How can a small protein grip a surface crowded with carboxylates, whose nonpolar side chains lie scattered among the charges? Covering a charged group costs it some of its water, and the new interface has to repay that cost. This is the problem posed by a site of loops and short helices on the tRNA adenosine deaminase-associated protein from the Terrabacteria group.

Target sequence: MAQTGFAVAAFRDGDLWQVEALPPAMLGDLGVLLQALRSQPPEGGPFVIAAVDDEFFLIARQDGPRISLLLSDMTASVEYPLAAQVLARLGEDPPDDDELDEVWPVGDLDLFADLDLAEDEMEQILDDMDAYPDEMLETIVERIGLGDSYARATESARAVR

Starting minibinder, 83 residues: SKIDYSKFKSEKEFYKFAEKVAKEASEKVRAPGMAYLRYLVRQYKEGEISYEEFFKKVKNLFEAHRKRGAKKFYSFLLELANQ

In silico complex, binder last:
């Protein structure tokens, strides 16, 4: 069931963001990840990150009653049920070979705009075809100010092999 | 520069090229779409798609990387194609 990878939840505790590891078993099902997200303290717009097999990641962020979703690589949906579930929730069609040069990242690219990562900056990070998914995530979390907390939360998950 | 796909003189040669990329890319260079490449390799191996469809889809995937500026990955592809 679970793939190799990690998941974290980010939430506010008072004035400070916290980042905590989630059980890897959650990587198999978007519904489970979204339930974990909804159980977080709601202030400031909590989010979860799930990274799978060093192939792709998703970010889901609570915005009041709405969930914003971002998938780093929609072509992962042909192999990973989690990625296919993200596409389905976004209302996106499966990848077509005619679209491969235009539609790799998909979803709500502005989901961190309030944390000073504008939509066009997110697009630039995700468009770097030579970047690894973990490098993209490190850039994203550094840009929104959570690099150290994220690194601590993911350290033990990455050490498990 | 661009891969010269006419260099592959048989279905077996092109399949071996695609399979080698699928196996080695994650160890040497990373690029989006390798799950999709592995899927295509499996679909062809299991007879779920024709060679014509396999060739077209793999070529489109690799050329999408070139068009989007995946310099490291595309250089790796060129190296393997010329072996």
């Amino acid at each position: 069931m679970a793939q190799t990878g990690f998941a974290v939840a980010a939430f506010r505790d008072g004035d400070l963001w916290q980042v905590e590891a989630l059980p890897p078993a959650m990587l198999g099902d978007l519904g489970v990840l979204l339930q974990a997200l909804r159980s977080q303290p709601p202030e400031g717009g909590p989010f979860v990150i799930a990274a799978v097999d060093d192939e792709f990641f998703l970010i889901a962020r609570q915005d009041g009653p709405r969930i914003s979703l971002l998938l780093s690589d929609m072509t992962a949906s042909v192999e990973y049920p989690l990625a296919a579930q993200v596409l389905a929730r976004l209302g996106e069609d499966p990848p077509d070979d005619d679209e491969l040069d235009e539609v790799w990242p998909v979803g709500d690219l502005d989901l961190f705009a309030d944390l000073d990562l504008a939509e066009d900056e997110m697009e630039q990070i995700l468009d770097d075809m030579d970047a690894y998914p973990d490098e993209m995530l490190e850039t994203i979390v550094e840009r929104i100010g959570l690099g150290d907390s994220y690194a601590r939360a993911t350290e033990s998950a990455r050490a498990v092999r | 520069s661009k891969i010269d796909y006419s260099k592959f003189k048989s279905e077996k040669e092109f399949y071996k090229f695609a399979e080698k990329v699928a196996k080695e890319a994650s160890e040497k260079v990373r690029a989006p779409g390798m799950a999709y490449l592995r899927y295509l390799v499996r679909q062809y191996k299991e007879g779920e798609i024709s060679y014509e469809e396999f060739f077209k889809k793999v070529k489109n995937l690799f050329e999408a990387h070139r068009k989007r500026g995946a310099k490291k990955f595309y250089s790796f592809l060129l190296e393997l194609a010329n072996q």

Every interface here is a computer model, and every effect on binding is predicted from those models, not measured. Each mutant is made from, and compared with, the best design so far, called the parent sequence.

Had the binder carried K72→R, would it hold the target more firmly?

Prediction: Yes, more firmly. In binder helix 4, lysine rests against target D130 and hydrogen-bonds to it through the main chain. Arginine keeps that bond, adds another to the D130 backbone, forms salt bridges with target D130 and E135, and lies against target Y132. Its broad guanidinium group probably serves several partners at once. K72→R joins the parent sequence.

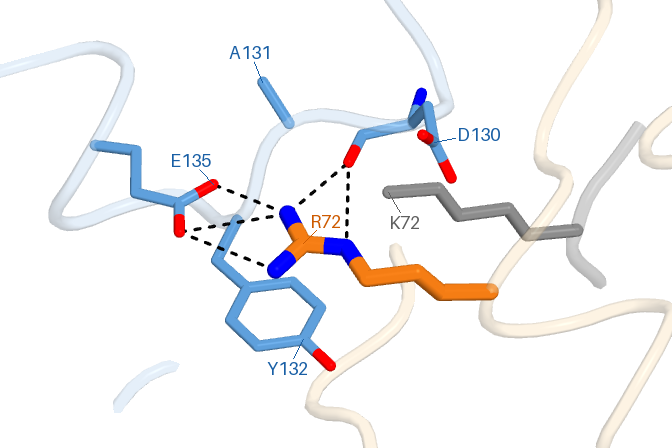
K72→R beside target D130, Y132 and E135, with the old side chain gray, the new one orange and target residues blue. Dashes in these pictures mark polar contacts in a single prediction; only those that persist from model to model count as bonds in the text.

Does A70→D sacrifice binding strength?

Prediction: Yes, a great deal. Either loop residue touches target M129, but aspartate also brings negative charge close to target D130. Salt bridges from binder R72 to target D130 and binder R42 to target E79 disappear. Repulsion is a likely cause.

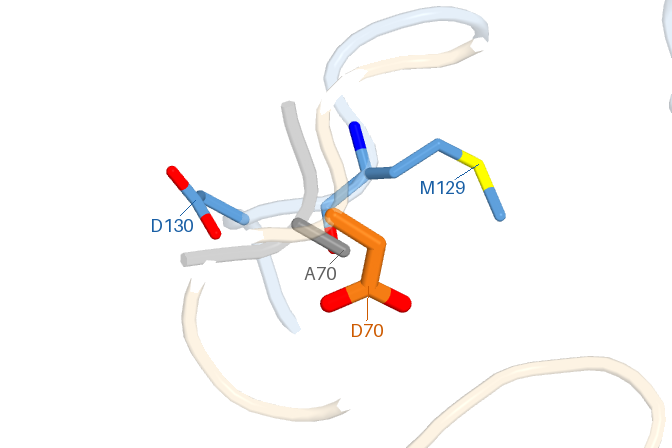
A70→D beside target M129 and D130.

How does E48→K + K71→E alter recognition of the target?

Prediction: Recognition improves. Binder loop position 48 has no lasting target contact before or after. Position 71, in helix 4, keeps its main-chain hydrogen bond to target D130, although glutamate puts like charges close together. These contacts do not explain the gain, and neither mutation can be credited alone. Both are carried forward.

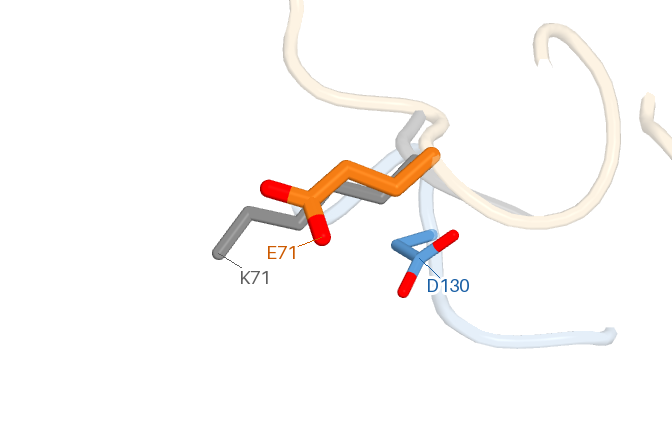
K71→E beside target D130.

Should we expect P32→W to boost binding?

Prediction: No, expect a decline. The binder's loop proline sits against target W104, whereas tryptophan meets target D73, E102, V103 and M129. Next door, binder G33 loses its backbone hydrogen bond to target D73, suggesting that the bulky ring displaces the loop.

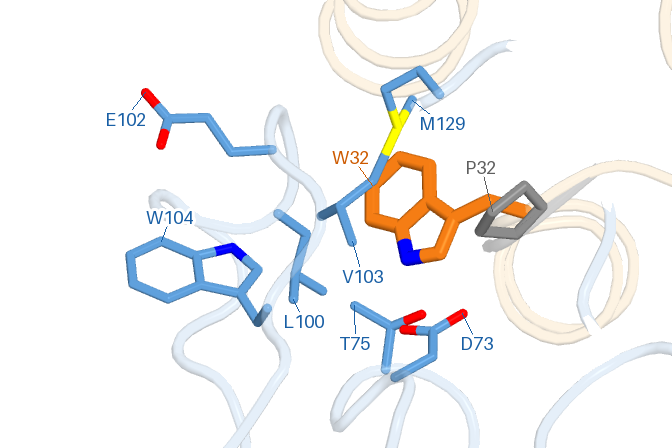
P32→W among target D73, E102, V103, W104 and M129.

With R72→K, would the binder hold on more firmly?

Prediction: No, less firmly. Returning to lysine keeps the binder's main-chain bond to target D130, but gives up the salt bridges to target D130 and E135 and the contact with target Y132. Positive charge alone apparently cannot replace arginine's reach and shape.

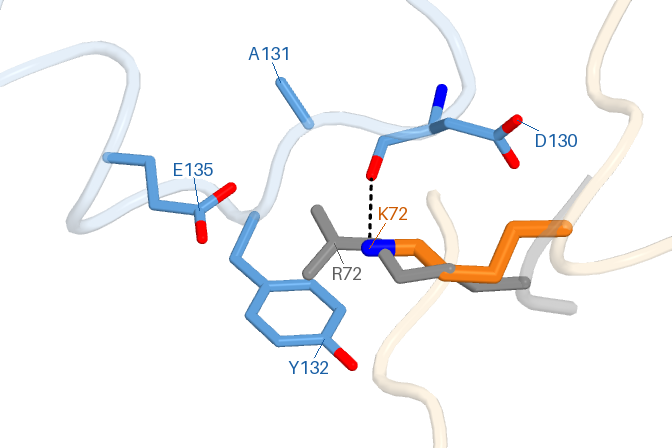
R72→K beside target D130, Y132 and E135.

Does K57→H cost binding strength?

Prediction: No, strength is about the same. In binder helix 3, both residues touch target D97, and histidine adds a hydrogen bond to target D101. Lost packing between binder helix 2 and target V78 and Y80 may offset that addition. The parent sequence keeps K57.

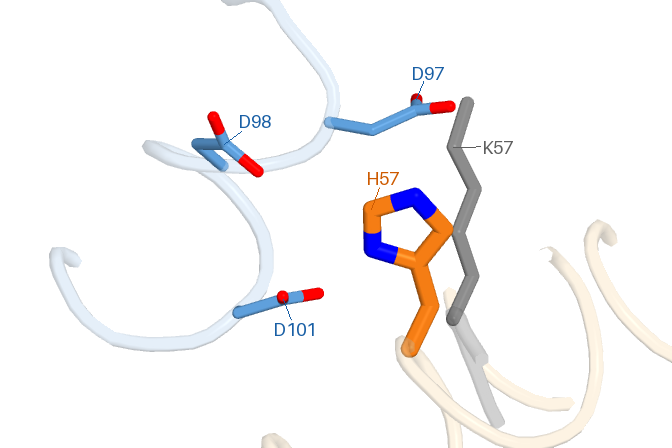
K57→H near target D97, D98 and D101.

What does R68→N do to recognition?

Prediction: Recognition is essentially unchanged. Asparagine, like arginine, leans on target M129 from binder helix 3, so a long cationic side chain seems dispensable here. The mutation is not carried forward.

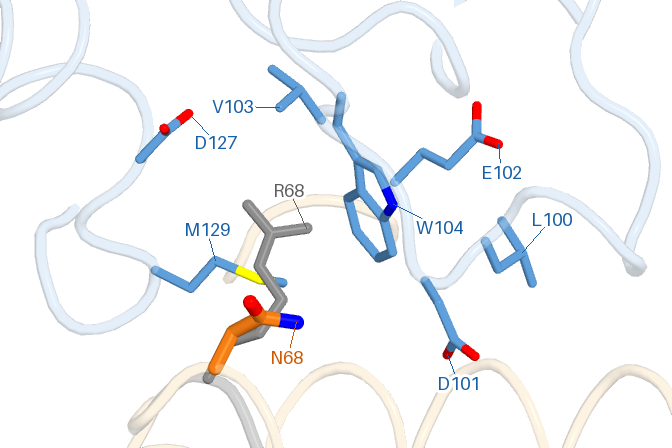
R68→N near target D101, E102, D127 and M129.

Is E27→W + R30→Y likely to boost binding?

Prediction: No, expect a steep decline. Position 27, in binder helix 1, makes no consistent target contact either way. Binder loop residue R30 lies against target D54 and Y132 and pairs with target D134. Tyrosine touches target A131, Y132 and P133 but cannot form that salt bridge. This is a plausible cause, though the mutations are not separated.

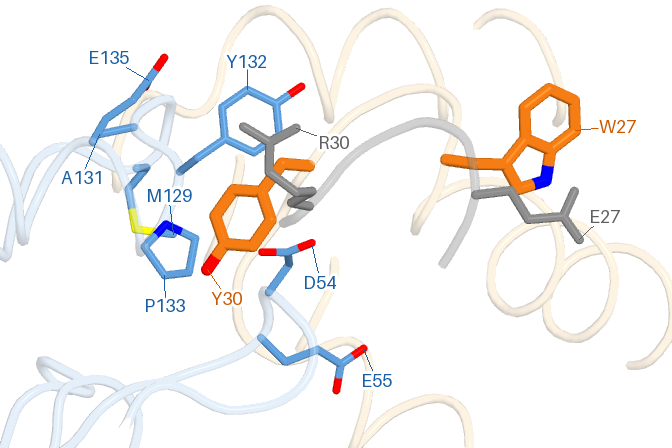
E27→W + R30→Y with target D54, E55, A131, Y132 and P133.

Had the binder carried G33→Q, would its grip be firmer?

Prediction: No, far weaker. The loop glycine hydrogen-bonds through its backbone to target D73. Glutamine trades this for contact with target T75 and W104, while binder L61 loses its hold on W104. There seems to be little room for a side chain.

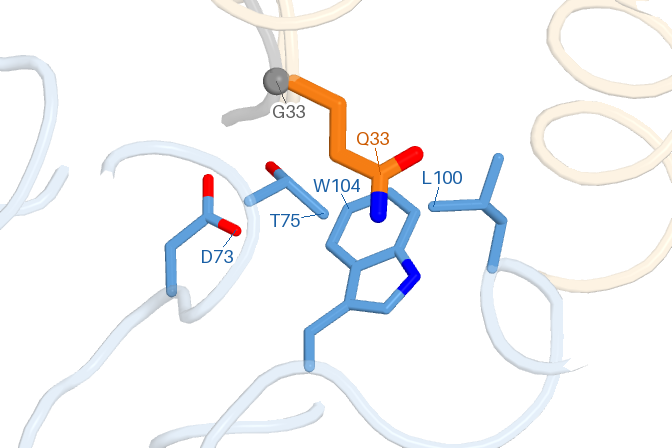
G33→Q among target D73, T75 and W104.

Does R30→I + G33→E sacrifice binding strength?

Prediction: Yes, severely. The mutant cannot be placed reliably on the target, so its contacts are unknown. It replaces both the arginine paired with target D134 and the glycine bonded to target D73, and either change could contribute.

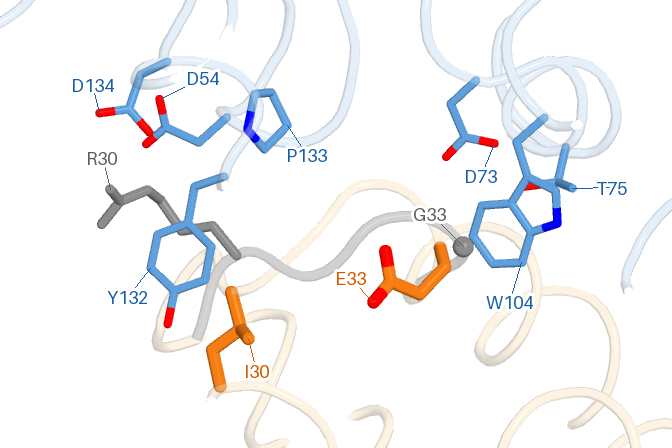
R30→I + G33→E laid onto the parent's pose, near target D54, D73, Y132 and D134.

How does G33→N alter recognition?

Prediction: Recognition worsens greatly. Asparagine hydrogen-bonds to target T75 and touches target W104, but the backbone bond to target D73 is lost, as is binder L61's contact with W104. Even this shorter amide appears to crowd the site.

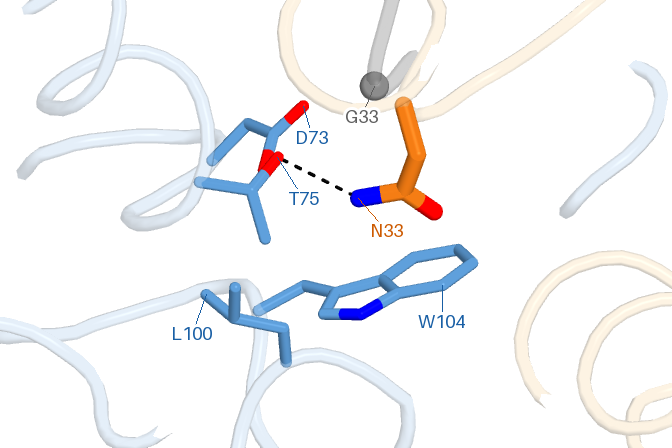
G33→N among target D73, T75 and W104.

Should we expect S26→M + E27→M to strengthen binding?

Prediction: No, expect a decline. Neither original residue in binder helix 1 engages the target steadily, and of the methionines only M26 grazes target E55. Binder R30 switches its salt bridge from target D134 to D54, and binder R72 loses its bridge to target D130. The harm may therefore be indirect.

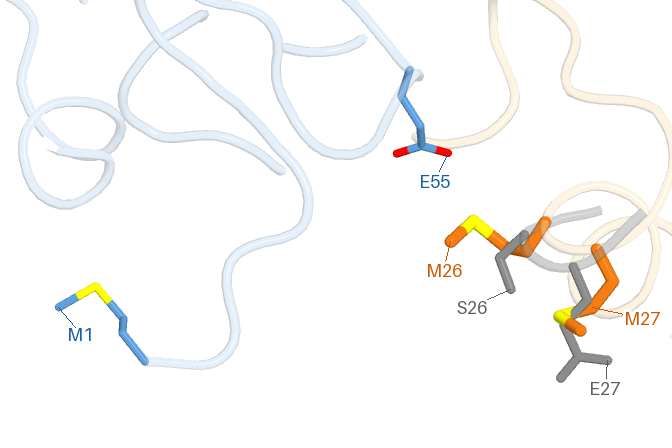
S26→M + E27→M with target M1 and E55.

Would K57→N give the binder a firmer hold?

Prediction: No, a weaker one. Asparagine still touches target D97, while binder R38 loses a hydrogen bond to target Y80 and binder Y39 parts from target E79. Lost charge is an incomplete explanation, since the usually neutral histidine is tolerated here. Side-chain size may also matter.

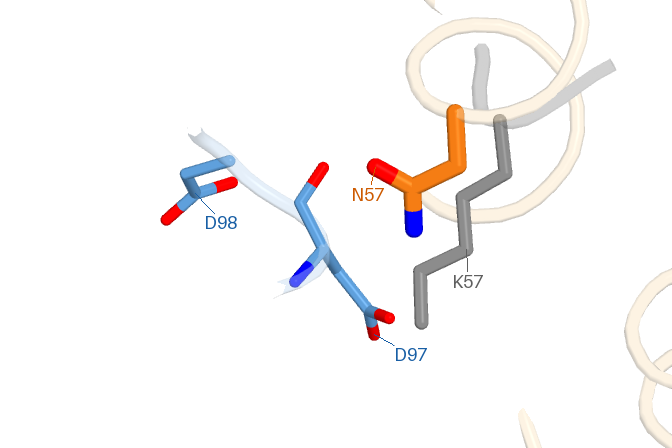
K57→N beside target D97 and D98.

Does L61→S + R68→E give up binding strength?

Prediction: Yes, a large amount. In the parent sequence, these helix 3 residues cover target W104 and M129, respectively. No dependable arrangement emerges for the mutant. Losing leucine's nonpolar surface or adding a carboxylate near an acidic patch could each be responsible.

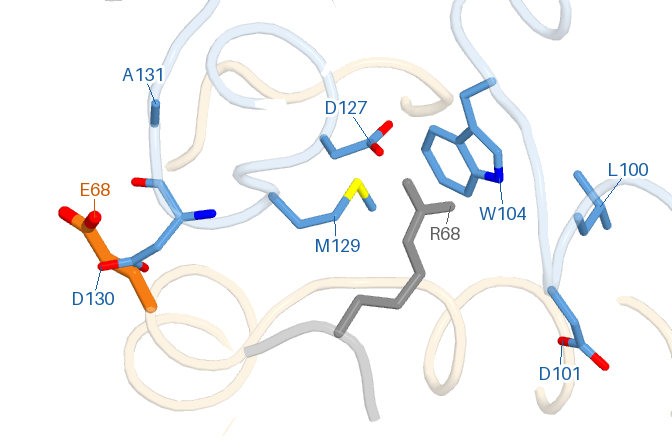
R68→E laid onto the parent's pose, near target W104, D127 and M129.

How does Y36→I + K57→L affect recognition?

Prediction: Recognition worsens. In binder helix 2, isoleucine retains tyrosine's contacts with target T75, V78 and L100 but lacks its hydrogen bond to target D97. Position 57 moves from D97 to target L100. Leaving D97 without these partners may hurt, though neither mutation is isolated.

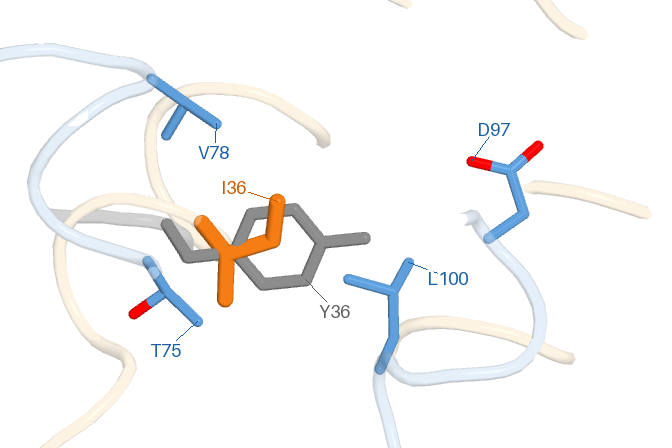
Y36→I among target T75, V78, D97 and L100.

Should R68→K boost binding?

Prediction: No, expect little change. Lysine keeps the contact with target M129, reaches target D101 and E102, and hydrogen-bonds to the E102 backbone. Extra contacts need not bring a net gain, and the parent sequence keeps R68.

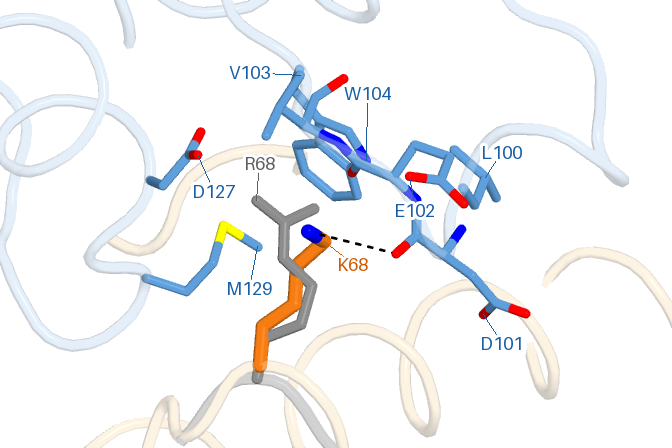
R68→K near target D101, E102 and M129.

Had the binder carried A31→P, would it hold the target more firmly?

Prediction: Yes, more firmly. Alanine has no persistent target contact, and proline only brushes target Y132, while neighbouring binder P32 regains contact with target M129. Proline restricts backbone motion, so it may hold this loop in a shape suited to the site. A31→P joins the parent sequence.

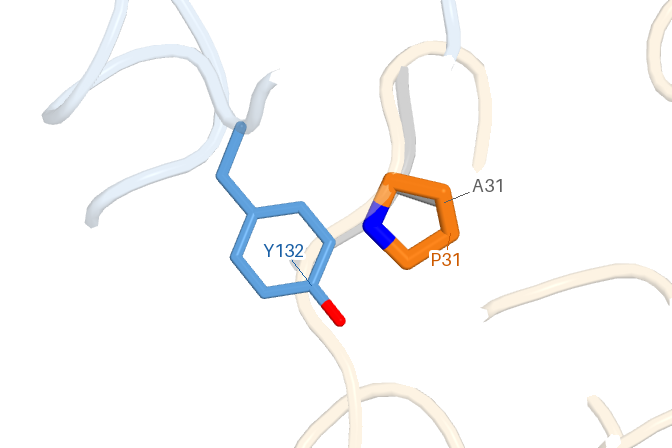
A31→P beside target Y132.

Does R30→E sacrifice binding strength?

Prediction: Yes, heavily. Arginine's packing against target D54 and Y132 and its salt bridge to target D134 all vanish. Glutamate instead sits against target E55, where like charges probably repel.

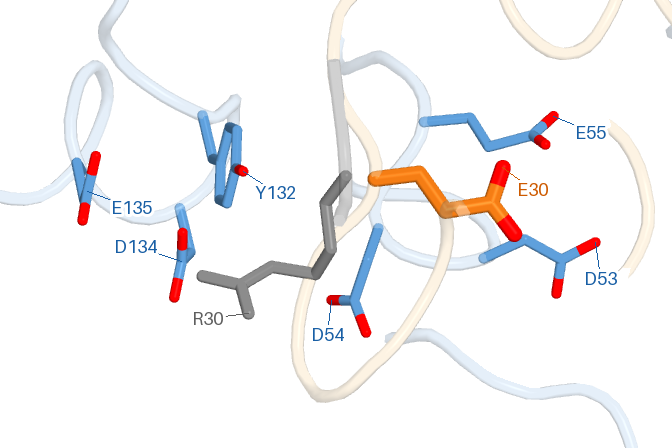
R30→E among target D54, E55, Y132 and D134.

The best design overall carries A31→P + E48→K + K71→E + K72→R. It is predicted to bind far better than the starting design, and its interface is modelled with confidence.

Final sequence: SKIDYSKFKSEKEFYKFAEKVAKEASEKVRPPGMAYLRYLVRQYKEGKISYEEFFKKVKNLFEAHRKRGAERFYSFLLELANQ

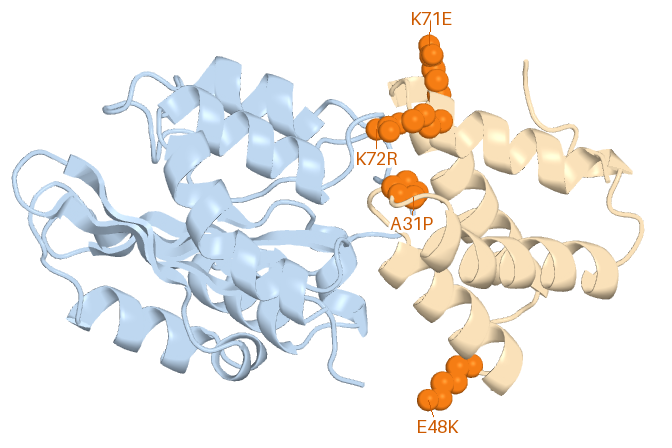
The whole final complex, with the target pale blue, the binder pale orange and the side chains changed from the start as orange spheres.

For this target, the predictions favor arginine at binder positions 30 and 72, where it can both pair with carboxylates and lie against target Y132. In the binder loop they favor proline at 31 and 32, and glycine at 33, whose backbone reaches target D73.

Around these, the models place binder A35, Y36 and Y39 against the target's T75 to Y80 stretch, with binder R38 and R42 bridging to target E55 and E79. Binder L61, H65 and A70 cover target W104 and M129, although most of these supporting positions are not tested individually. Binder position 57 accepts lysine or histidine, and 68 accepts arginine, lysine or asparagine.

The predictions disfavor a side chain at binder position 33, tryptophan at 32, asparagine at 57, and acidic residues at 30 or 70. Yet glutamate at 71, which bonds through its backbone, is accommodated alongside E48→K, so even on this acidic surface charge is best judged position by position.